The patch that this nanobody covers on acylphosphatase from Thermoanaerobacterium sp. RBIITD is built mostly from loops and a stretch of helix. It mixes aromatic rings with positively charged arginines. All structures and binding effects described here were computed, and none has been tested by experiment.

The target's sequence: MMCVLAIININGIVKIEKKMCIRKGCIPTMKKMVHLKLTGYVQGVGLRYSVYRMACNLNITGYAKNLYDGSVEIVAEGDEENIKELIYYIKNGLRWAQVDNVEEKWEDYKGEYSNFDIR

The starting nanobody: QVQLQESGGGSVQAGGSLKLSCAASGRISSINAIGWFRQAPGQDREFVATIYSDGGTNYADSVKGRFTISRDNAKNTGYLQMNSLKPEDTAVYYCAADIRLRGSSGPGKVYWGQGTQVTVSS

A model of the two together, with the target as the first chain:
Amino acid sequence: MMCVLAIININGIVKIEKKMCIRKGCIPTMKKMVHLKLTGYVQGVGLRYSVYRMACNLNITGYAKNLYDGSVEIVAEGDEENIKELIYYIKNGLRWAQVDNVEEKWEDYKGEYSNFDIR
Amino acid sequence: QVQLQESGGGSVQAGGSLKLSCAASGRISSINAIGWFRQAPGQDREFVATIYSDGGTNYADSVKGRFTISRDNAKNTGYLQMNSLKPEDTAVYYCAADIRLRGSSGPGKVYWGQGTQVTVSS
């Protein structure tokens, strides 16, 4: 039994992720929440807008917010595997930002957000 | 090695139009993306638009429908057509480009221009 997770198009790059579901070995996807803090050259470079668009494509809710210390806070709720894909994108797919560090704090899903906001 | 030169800034009345240019020079193998950013006094720099090598575009909501980004690959030049300008569009506009140099084995690097002033009077 084969599971295809998603086809993701980022700047003309197509990424196909597979998720194999064997009846005994299929790992169920879980809803999670993550708090991210991004440091580096992360403000004023379209980062929050890029994250917003990717989150919408991945059915992730939450927000992205500039903090006064120059960092960016992201809260993301959704399918754990989709949140991991969002984090991969933040680390590797942003073009105008220089992300030096991503702090991750994973928590249980709370269902607090109905959309993804730019704050 | 690589320089980005913005041009086309200036003063215009509200409702007017301006076209910005961003010319890249140097040992350029390819330009993966061209972006425009702006910064008003006392504000953070904000994203305006980007155009990718495949022609895909991305716009900030505040300019969508009024601004059009384009590029001429033969001239290594990007453009930002700004229509229906408002006083809140007043800012220094910066070009950025993700450029892969000739002879480089690595990914491209981001270069920034020095900015061009756009002033929109009410």

Numbering runs sequentially along each chain, without an antibody numbering scheme. Every replacement was made in the nanobody, and each round was compared with the working design, the best up to that point.

The first round changed threonine 50 to proline, aspartate 54 to tyrosine, alanine 96 to leucine and alanine 97 to glycine. Thr50 and Ala96 had rested against the target's Trp96, Ala97 had grazed it, and Asp54 had no steady partner. The variant scored below the start and had no reliable pose. Disturbed packing around the tryptophan is a plausible cause.

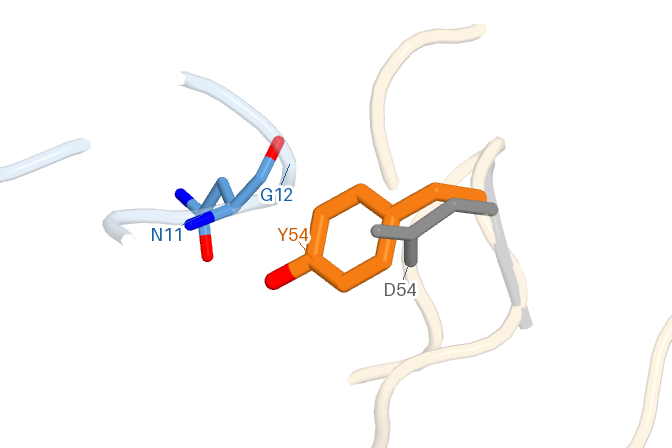
Aspartate 54 to tyrosine, overlaid on the earlier pose near the target's Asn11 and Gly12, with the old side chain gray, the new one orange and target residues blue. Only one of the repeated predictions is pictured each time, with dashes for its possible hydrogen bonds; the discussion ignores those that don't recur across predictions.

Next came glycine 56 to arginine, at a CDR2 position with no lasting target contact. Predicted affinity was essentially unchanged. The arginine found no partner either, and it was not kept.

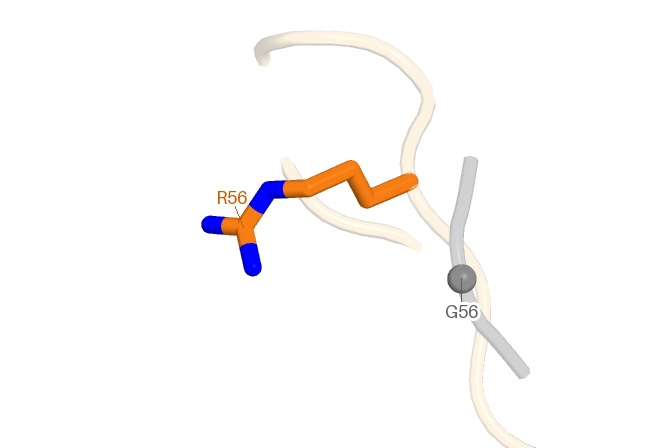
Glycine 56 to arginine, with no target residue near enough to draw.

Round three changed aspartate 98 to tyrosine in CDR3, where the aspartate had formed a salt bridge with the target's Arg95. The predicted effect was positive, and this became the working design. Tyrosine still lay against Arg95, while the nanobody's Arg45 gained a hydrogen bond to the backbone of the target's Gly44. An exposed salt bridge competes with water, so a broad ring against the arginine may have been worth more.

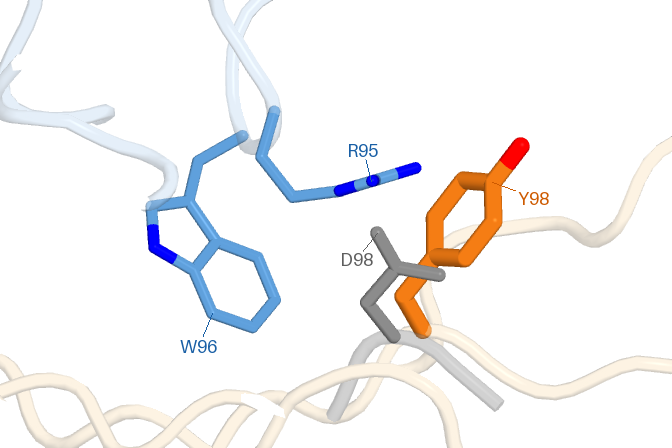
Aspartate 98 to tyrosine, beside the target's Arg95 and Trp96.

Round four combined alanine 33 to arginine, tyrosine 52 to arginine, threonine 57 to phenylalanine and alanine 97 to tryptophan. Both alanines had met the target's Trp96, Ala97 only lightly. Tyr52 had brushed the target's Asn11, Gly12 and Ile13, and Thr57 had no regular contact. By the model, the variant was far less likely to bind. No dependable pose emerged, perhaps because of the added bulk or the new positive charges near the target's Arg95.

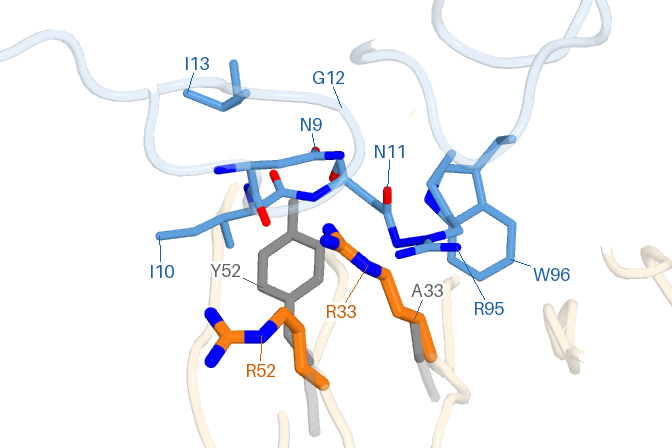
Alanine 33 to arginine and tyrosine 52 to arginine, overlaid on the earlier pose near the target's Asn11, Arg95 and Trp96.

Valine 110 to isoleucine then altered a CDR3 residue that leaned on the target's Trp96. The result was inferior by the score. Isoleucine touched the same ring, so the contacts did not explain the drop.

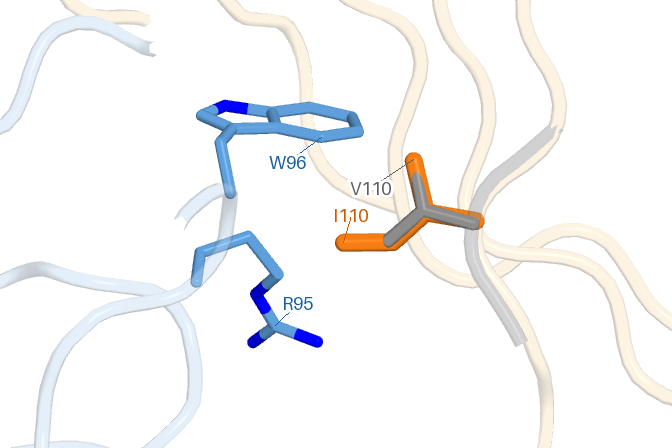
Valine 110 to isoleucine, beside the target's Arg95 and Trp96.

Round six tried tyrosine 52 to tryptophan, where the tyrosine had skimmed the target's Asn11 through Ile13. Predicted affinity decreased sharply, and the pose became uncertain. The larger ring may not have fitted, which suggests that even a lightly contacting position can be particular about shape.

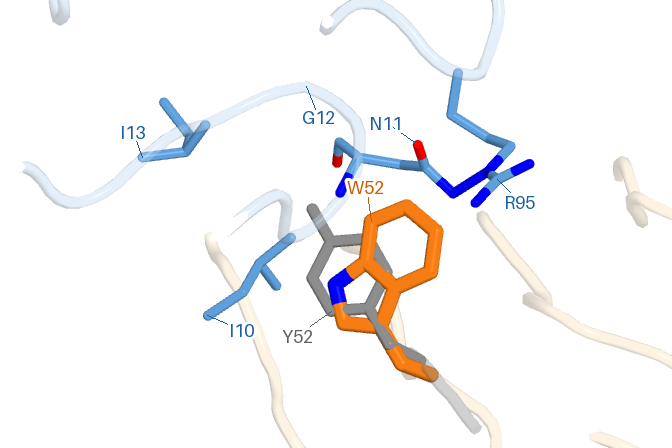
Tyrosine 52 to tryptophan, overlaid on the earlier pose near the target's Asn11, Ile13 and Arg95.

Tyrosine 98 to glutamate replaced the ring lying against the target's Arg95. This scored below the working design, with no trustworthy placement. Together with the original aspartate, it suggested that an acid here gained little from the nearby positive charge.

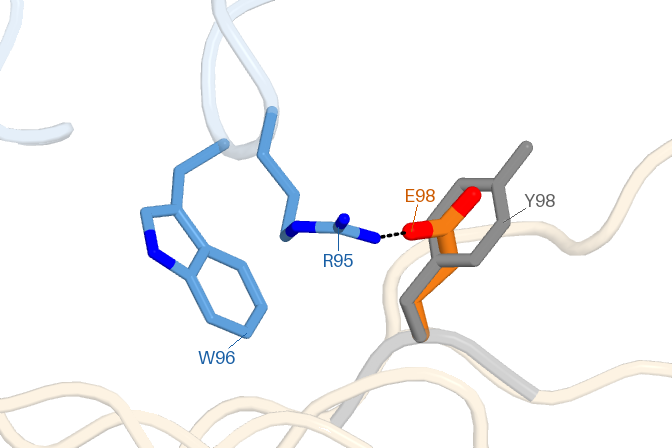
Tyrosine 98 to glutamate, with the target's Arg95 and Trp96.

Round eight brought together tyrosine 52 to tryptophan, threonine 57 to methionine, tyrosine 59 to threonine and alanine 96 to leucine. Tyr52 had grazed the target's Asn11 through Ile13, and Tyr59 its Tyr49 and Arg53. Ala96 had sat against the target's Trp96, while Thr57 lacked a partner. The predicted effect was strongly negative, and the complex could not be modeled with confidence. Tryptophan at 52 had done similar harm alone, so little could be inferred about the others.

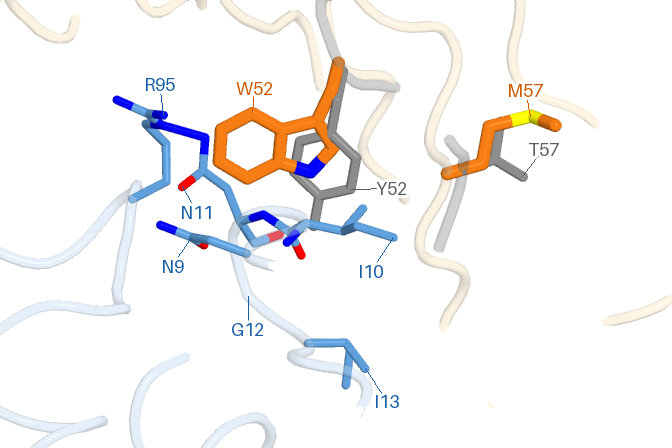
Tyrosine 52 to tryptophan and threonine 57 to methionine, overlaid on the earlier pose near the target's Asn11, Ile13 and Arg95.

Round nine made alanine 33 to methionine, tyrosine 98 to lysine, glycine 108 to proline and valine 110 to isoleucine. Ala33 and Val110 had contacted the target's Trp96 and Tyr98 its Arg95, while Gly108 had no steady contact. The combination was superior by the score and became the working design. Met33 reached both Arg95 and Trp96, Lys98 only brushed them, Ile110 stayed on the tryptophan, and Pro108 made no lasting contact. Methionine may have filled space while proline stiffened CDR3, but no single replacement could be credited. Notably, the isoleucine had been unfavorable alone.

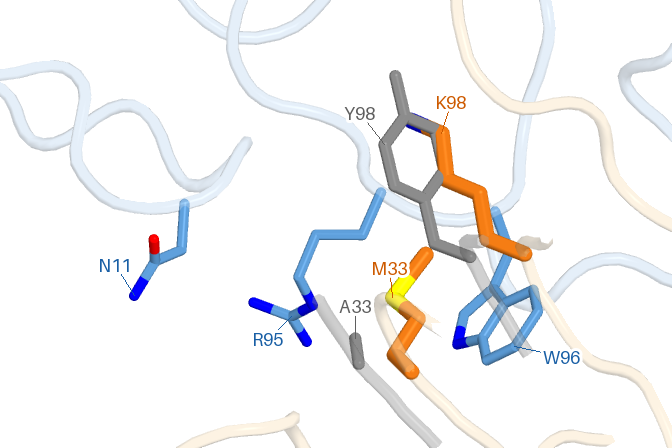
Alanine 33 to methionine and tyrosine 98 to lysine, with the target's Asn11, Arg95 and Trp96.

Isoleucine 110 to proline followed, again at a contact with the target's Trp96. The model rated this variant much less likely to bind and could not settle on a pose. Proline restricts the backbone and lacks an amide hydrogen, so it may have distorted the end of CDR3.

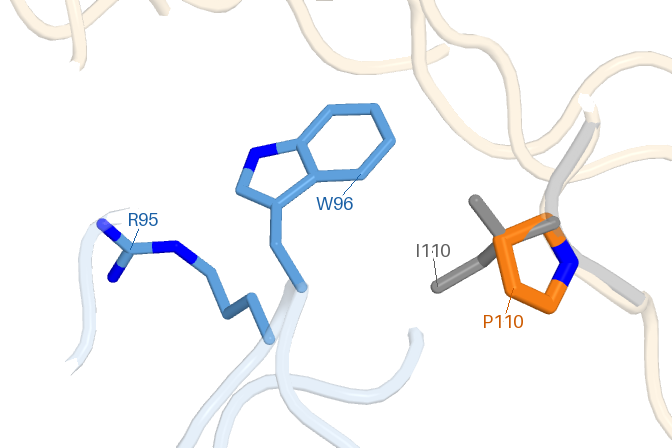
Isoleucine 110 to proline, overlaid on the earlier pose beside the target's Arg95 and Trp96.

Round eleven was tyrosine 52 to histidine. In the working design, Tyr52 now lay against the target's Arg95 and hydrogen-bonded to it. Predicted affinity decreased. Histidine held no steady contact, probably because the shorter side chain could not reproduce the reach of tyrosine's ring and hydroxyl.

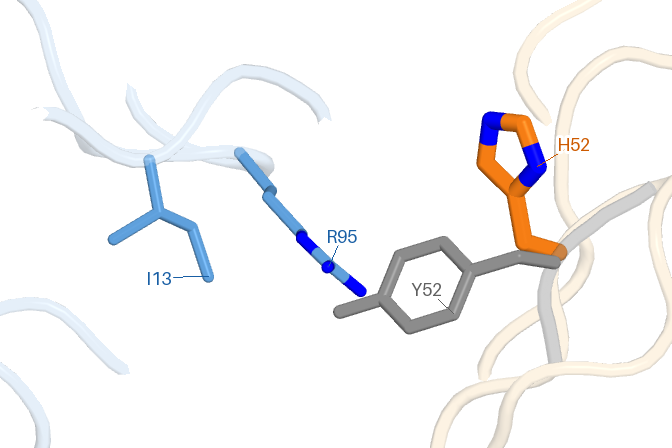
Tyrosine 52 to histidine, near the target's Ile13 and Arg95.

Round twelve joined isoleucine 34 to valine, glycine 35 to serine, tyrosine 52 to methionine and alanine 96 to asparagine. Ile34 and Gly35 had bordered the target's Trp96, Ala96 had pressed on it, and Tyr52 had held the target's Arg95. The variant scored far below the working design and lacked a credible pose. Losing the tyrosine and crowding the tryptophan with polar groups could both have contributed.

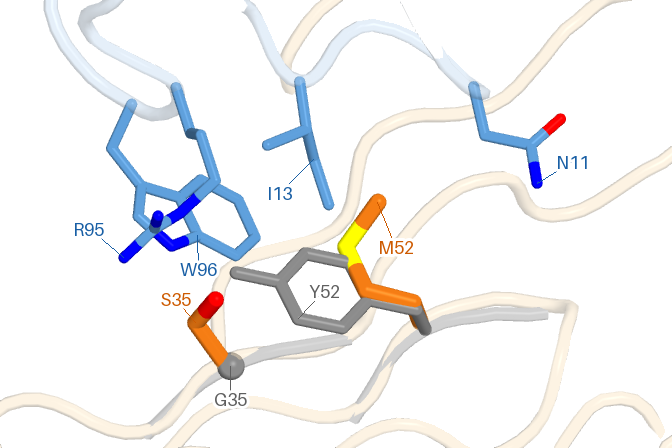
Tyrosine 52 to methionine and glycine 35 to serine, overlaid on the earlier pose near the target's Arg95 and Trp96.

Alanine 96 to valine, on its own, changed a CDR3 residue set against the target's Trp96. The predicted effect was large and negative. Valine kept that contact, but the interface shifted. The nanobody's Phe47 left the target's Tyr49 for Trp96, its Asp61 lost a backbone hydrogen bond with Tyr49, and its Asn58 came to rest on the target's Arg95. Apparently there was too little room for even two extra methyl groups.

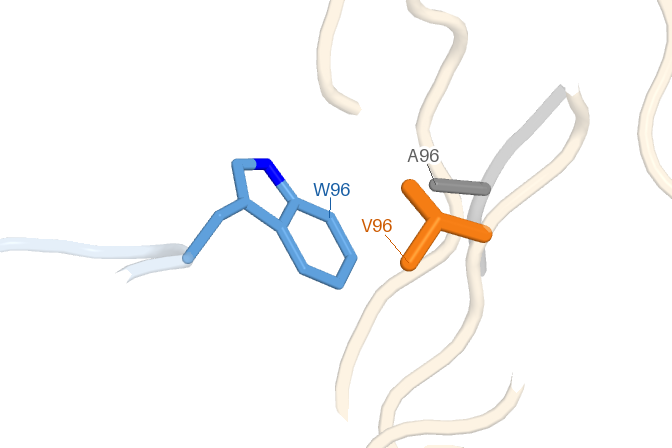
Alanine 96 to valine, against the target's Trp96.

Round fourteen changed glycine 35 to aspartate, tyrosine 52 to valine, alanine 96 to aspartate and alanine 97 to tyrosine. The glycine and both alanines had flanked the target's Trp96, with Ala96 making the firmest contact, and Tyr52 had bonded to the target's Arg95. This design was far inferior by the score, with no reliable pose. Burying acids beside the tryptophan would probably be costly, though the other replacements may have shared the blame.

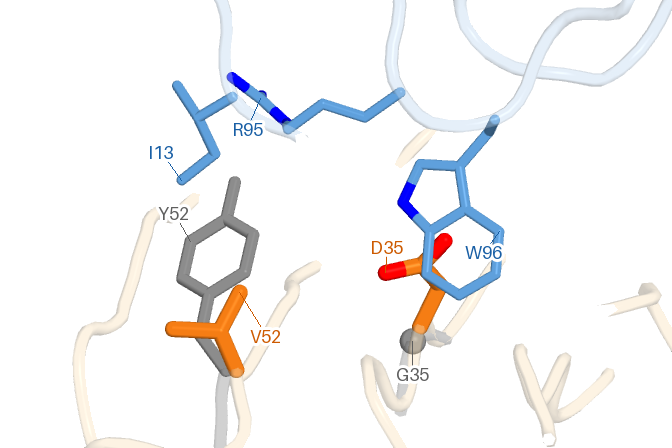
Tyrosine 52 to valine and glycine 35 to aspartate, overlaid on the earlier pose near the target's Ile13, Arg95 and Trp96.

Then came asparagine 32 to aspartate, methionine 33 to alanine, lysine 98 to glutamate and arginine 102 to glutamate. Met33 had covered the target's Arg95 and Trp96, Lys98 had grazed them, and the other two had no regular partners. Predicted affinity decreased steeply, and the placement was uncertain. Added negative charge seemingly could not make up for lost packing, although the effects were not separated.

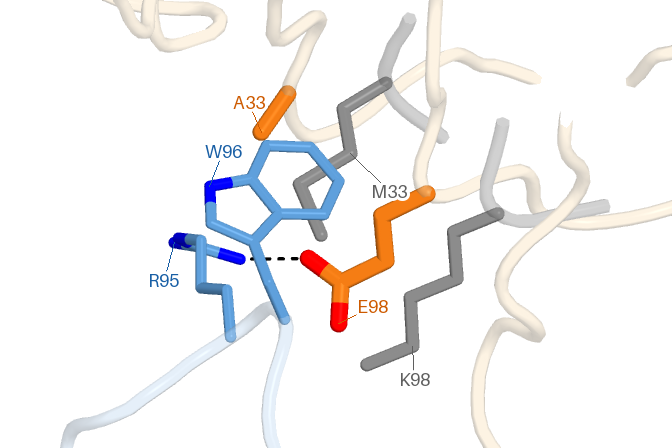
Methionine 33 to alanine and lysine 98 to glutamate, with the target's Arg95 and Trp96.

Round sixteen tried aspartate 54 to tyrosine alone, at a CDR2 position without steady target contact. It scored below the working design. The tyrosine gained no partner, leaving the decline unexplained by contacts.

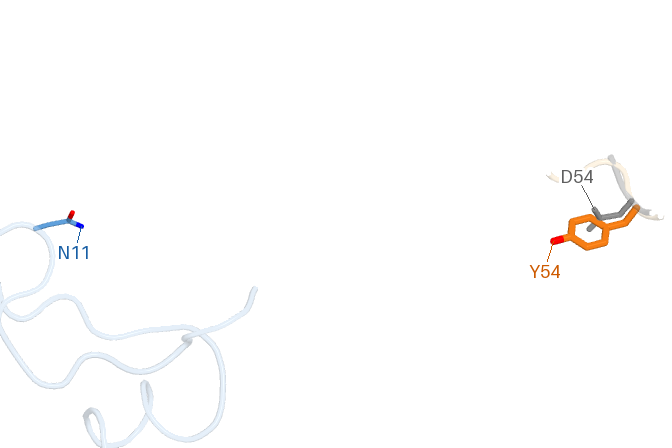
Aspartate 54 to tyrosine, near the target's Asn11.

Asparagine 58 to aspartate altered a CDR2 residue that hydrogen-bonded to the target's Arg53. By the model, the variant was much more likely to bind, and it became the working design. The hydrogen bond turned into a salt bridge. Aspartate has nearly the shape of asparagine, so it probably added attraction to this helix arginine without disturbing the fit.

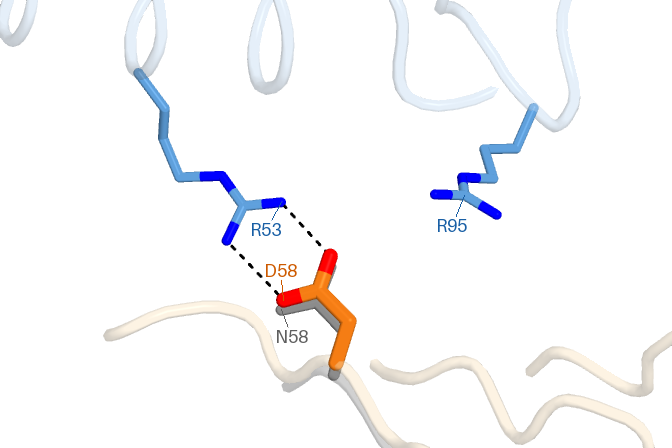
Asparagine 58 to aspartate, with the target's Arg53 and Arg95.

Round eighteen was isoleucine 34 to valine, at a CDR1 position just touching the target's Trp96. The predicted effect was about neutral, and the replacement was not kept. Valine made the same glancing contact, while the nanobody's Asp44 lost a hydrogen bond to the target's Asn66 at no evident cost.

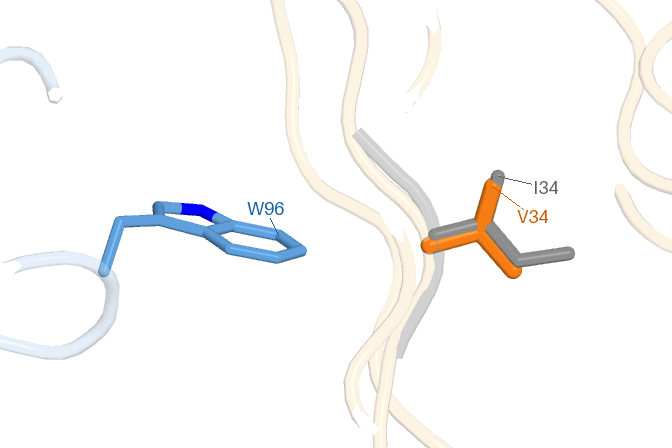
Isoleucine 34 to valine, near the target's Trp96.

The best design overall was the one from round seventeen, which scored far above the start and had a confidently modeled interface. It carried the replacements Met33, Asp58, Lys98, Pro108 and Ile110.

Its sequence: QVQLQESGGGSVQAGGSLKLSCAASGRISSINMIGWFRQAPGQDREFVATIYSDGGTDYADSVKGRFTISRDNAKNTGYLQMNSLKPEDTAVYYCAAKIRLRGSSGPPKIYWGQGTQVTVSS

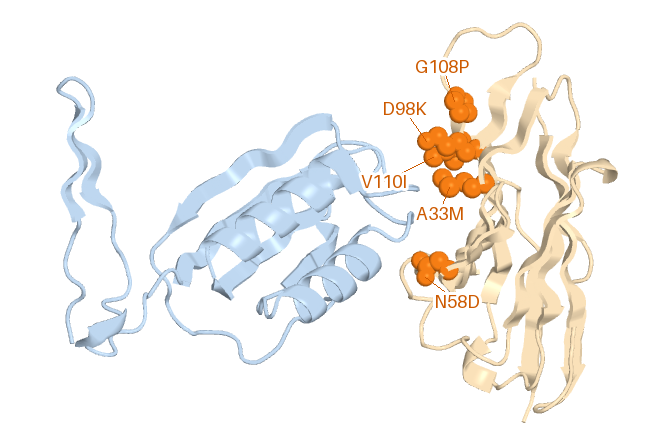
The final complex, with the target pale blue, the nanobody pale orange and side chains that differ from the start as orange spheres.

The predictions favor a binder that fits closely around the target's Trp96. Here the nanobody did so with hydrophobic Met33, Phe37 and Ile110, a hydrogen bond from Thr50, and a small alanine at 96. At the target's Arg95, they favor packing from the binder's Met33 and Tyr52, whereas the target's Arg53 is best met by an aspartate at binder position 58. The framework supplies the rest: Phe47, Ala60 and Asp61 on the target's Tyr49, Phe37 and Trp112 on its Val45, Arg45 on its Gly44, and Asp44 in a salt bridge with its Arg48. In the binder, the predictions argue against anything larger than alanine at 96, replacing Tyr52, proline at 110 and an acid at 98.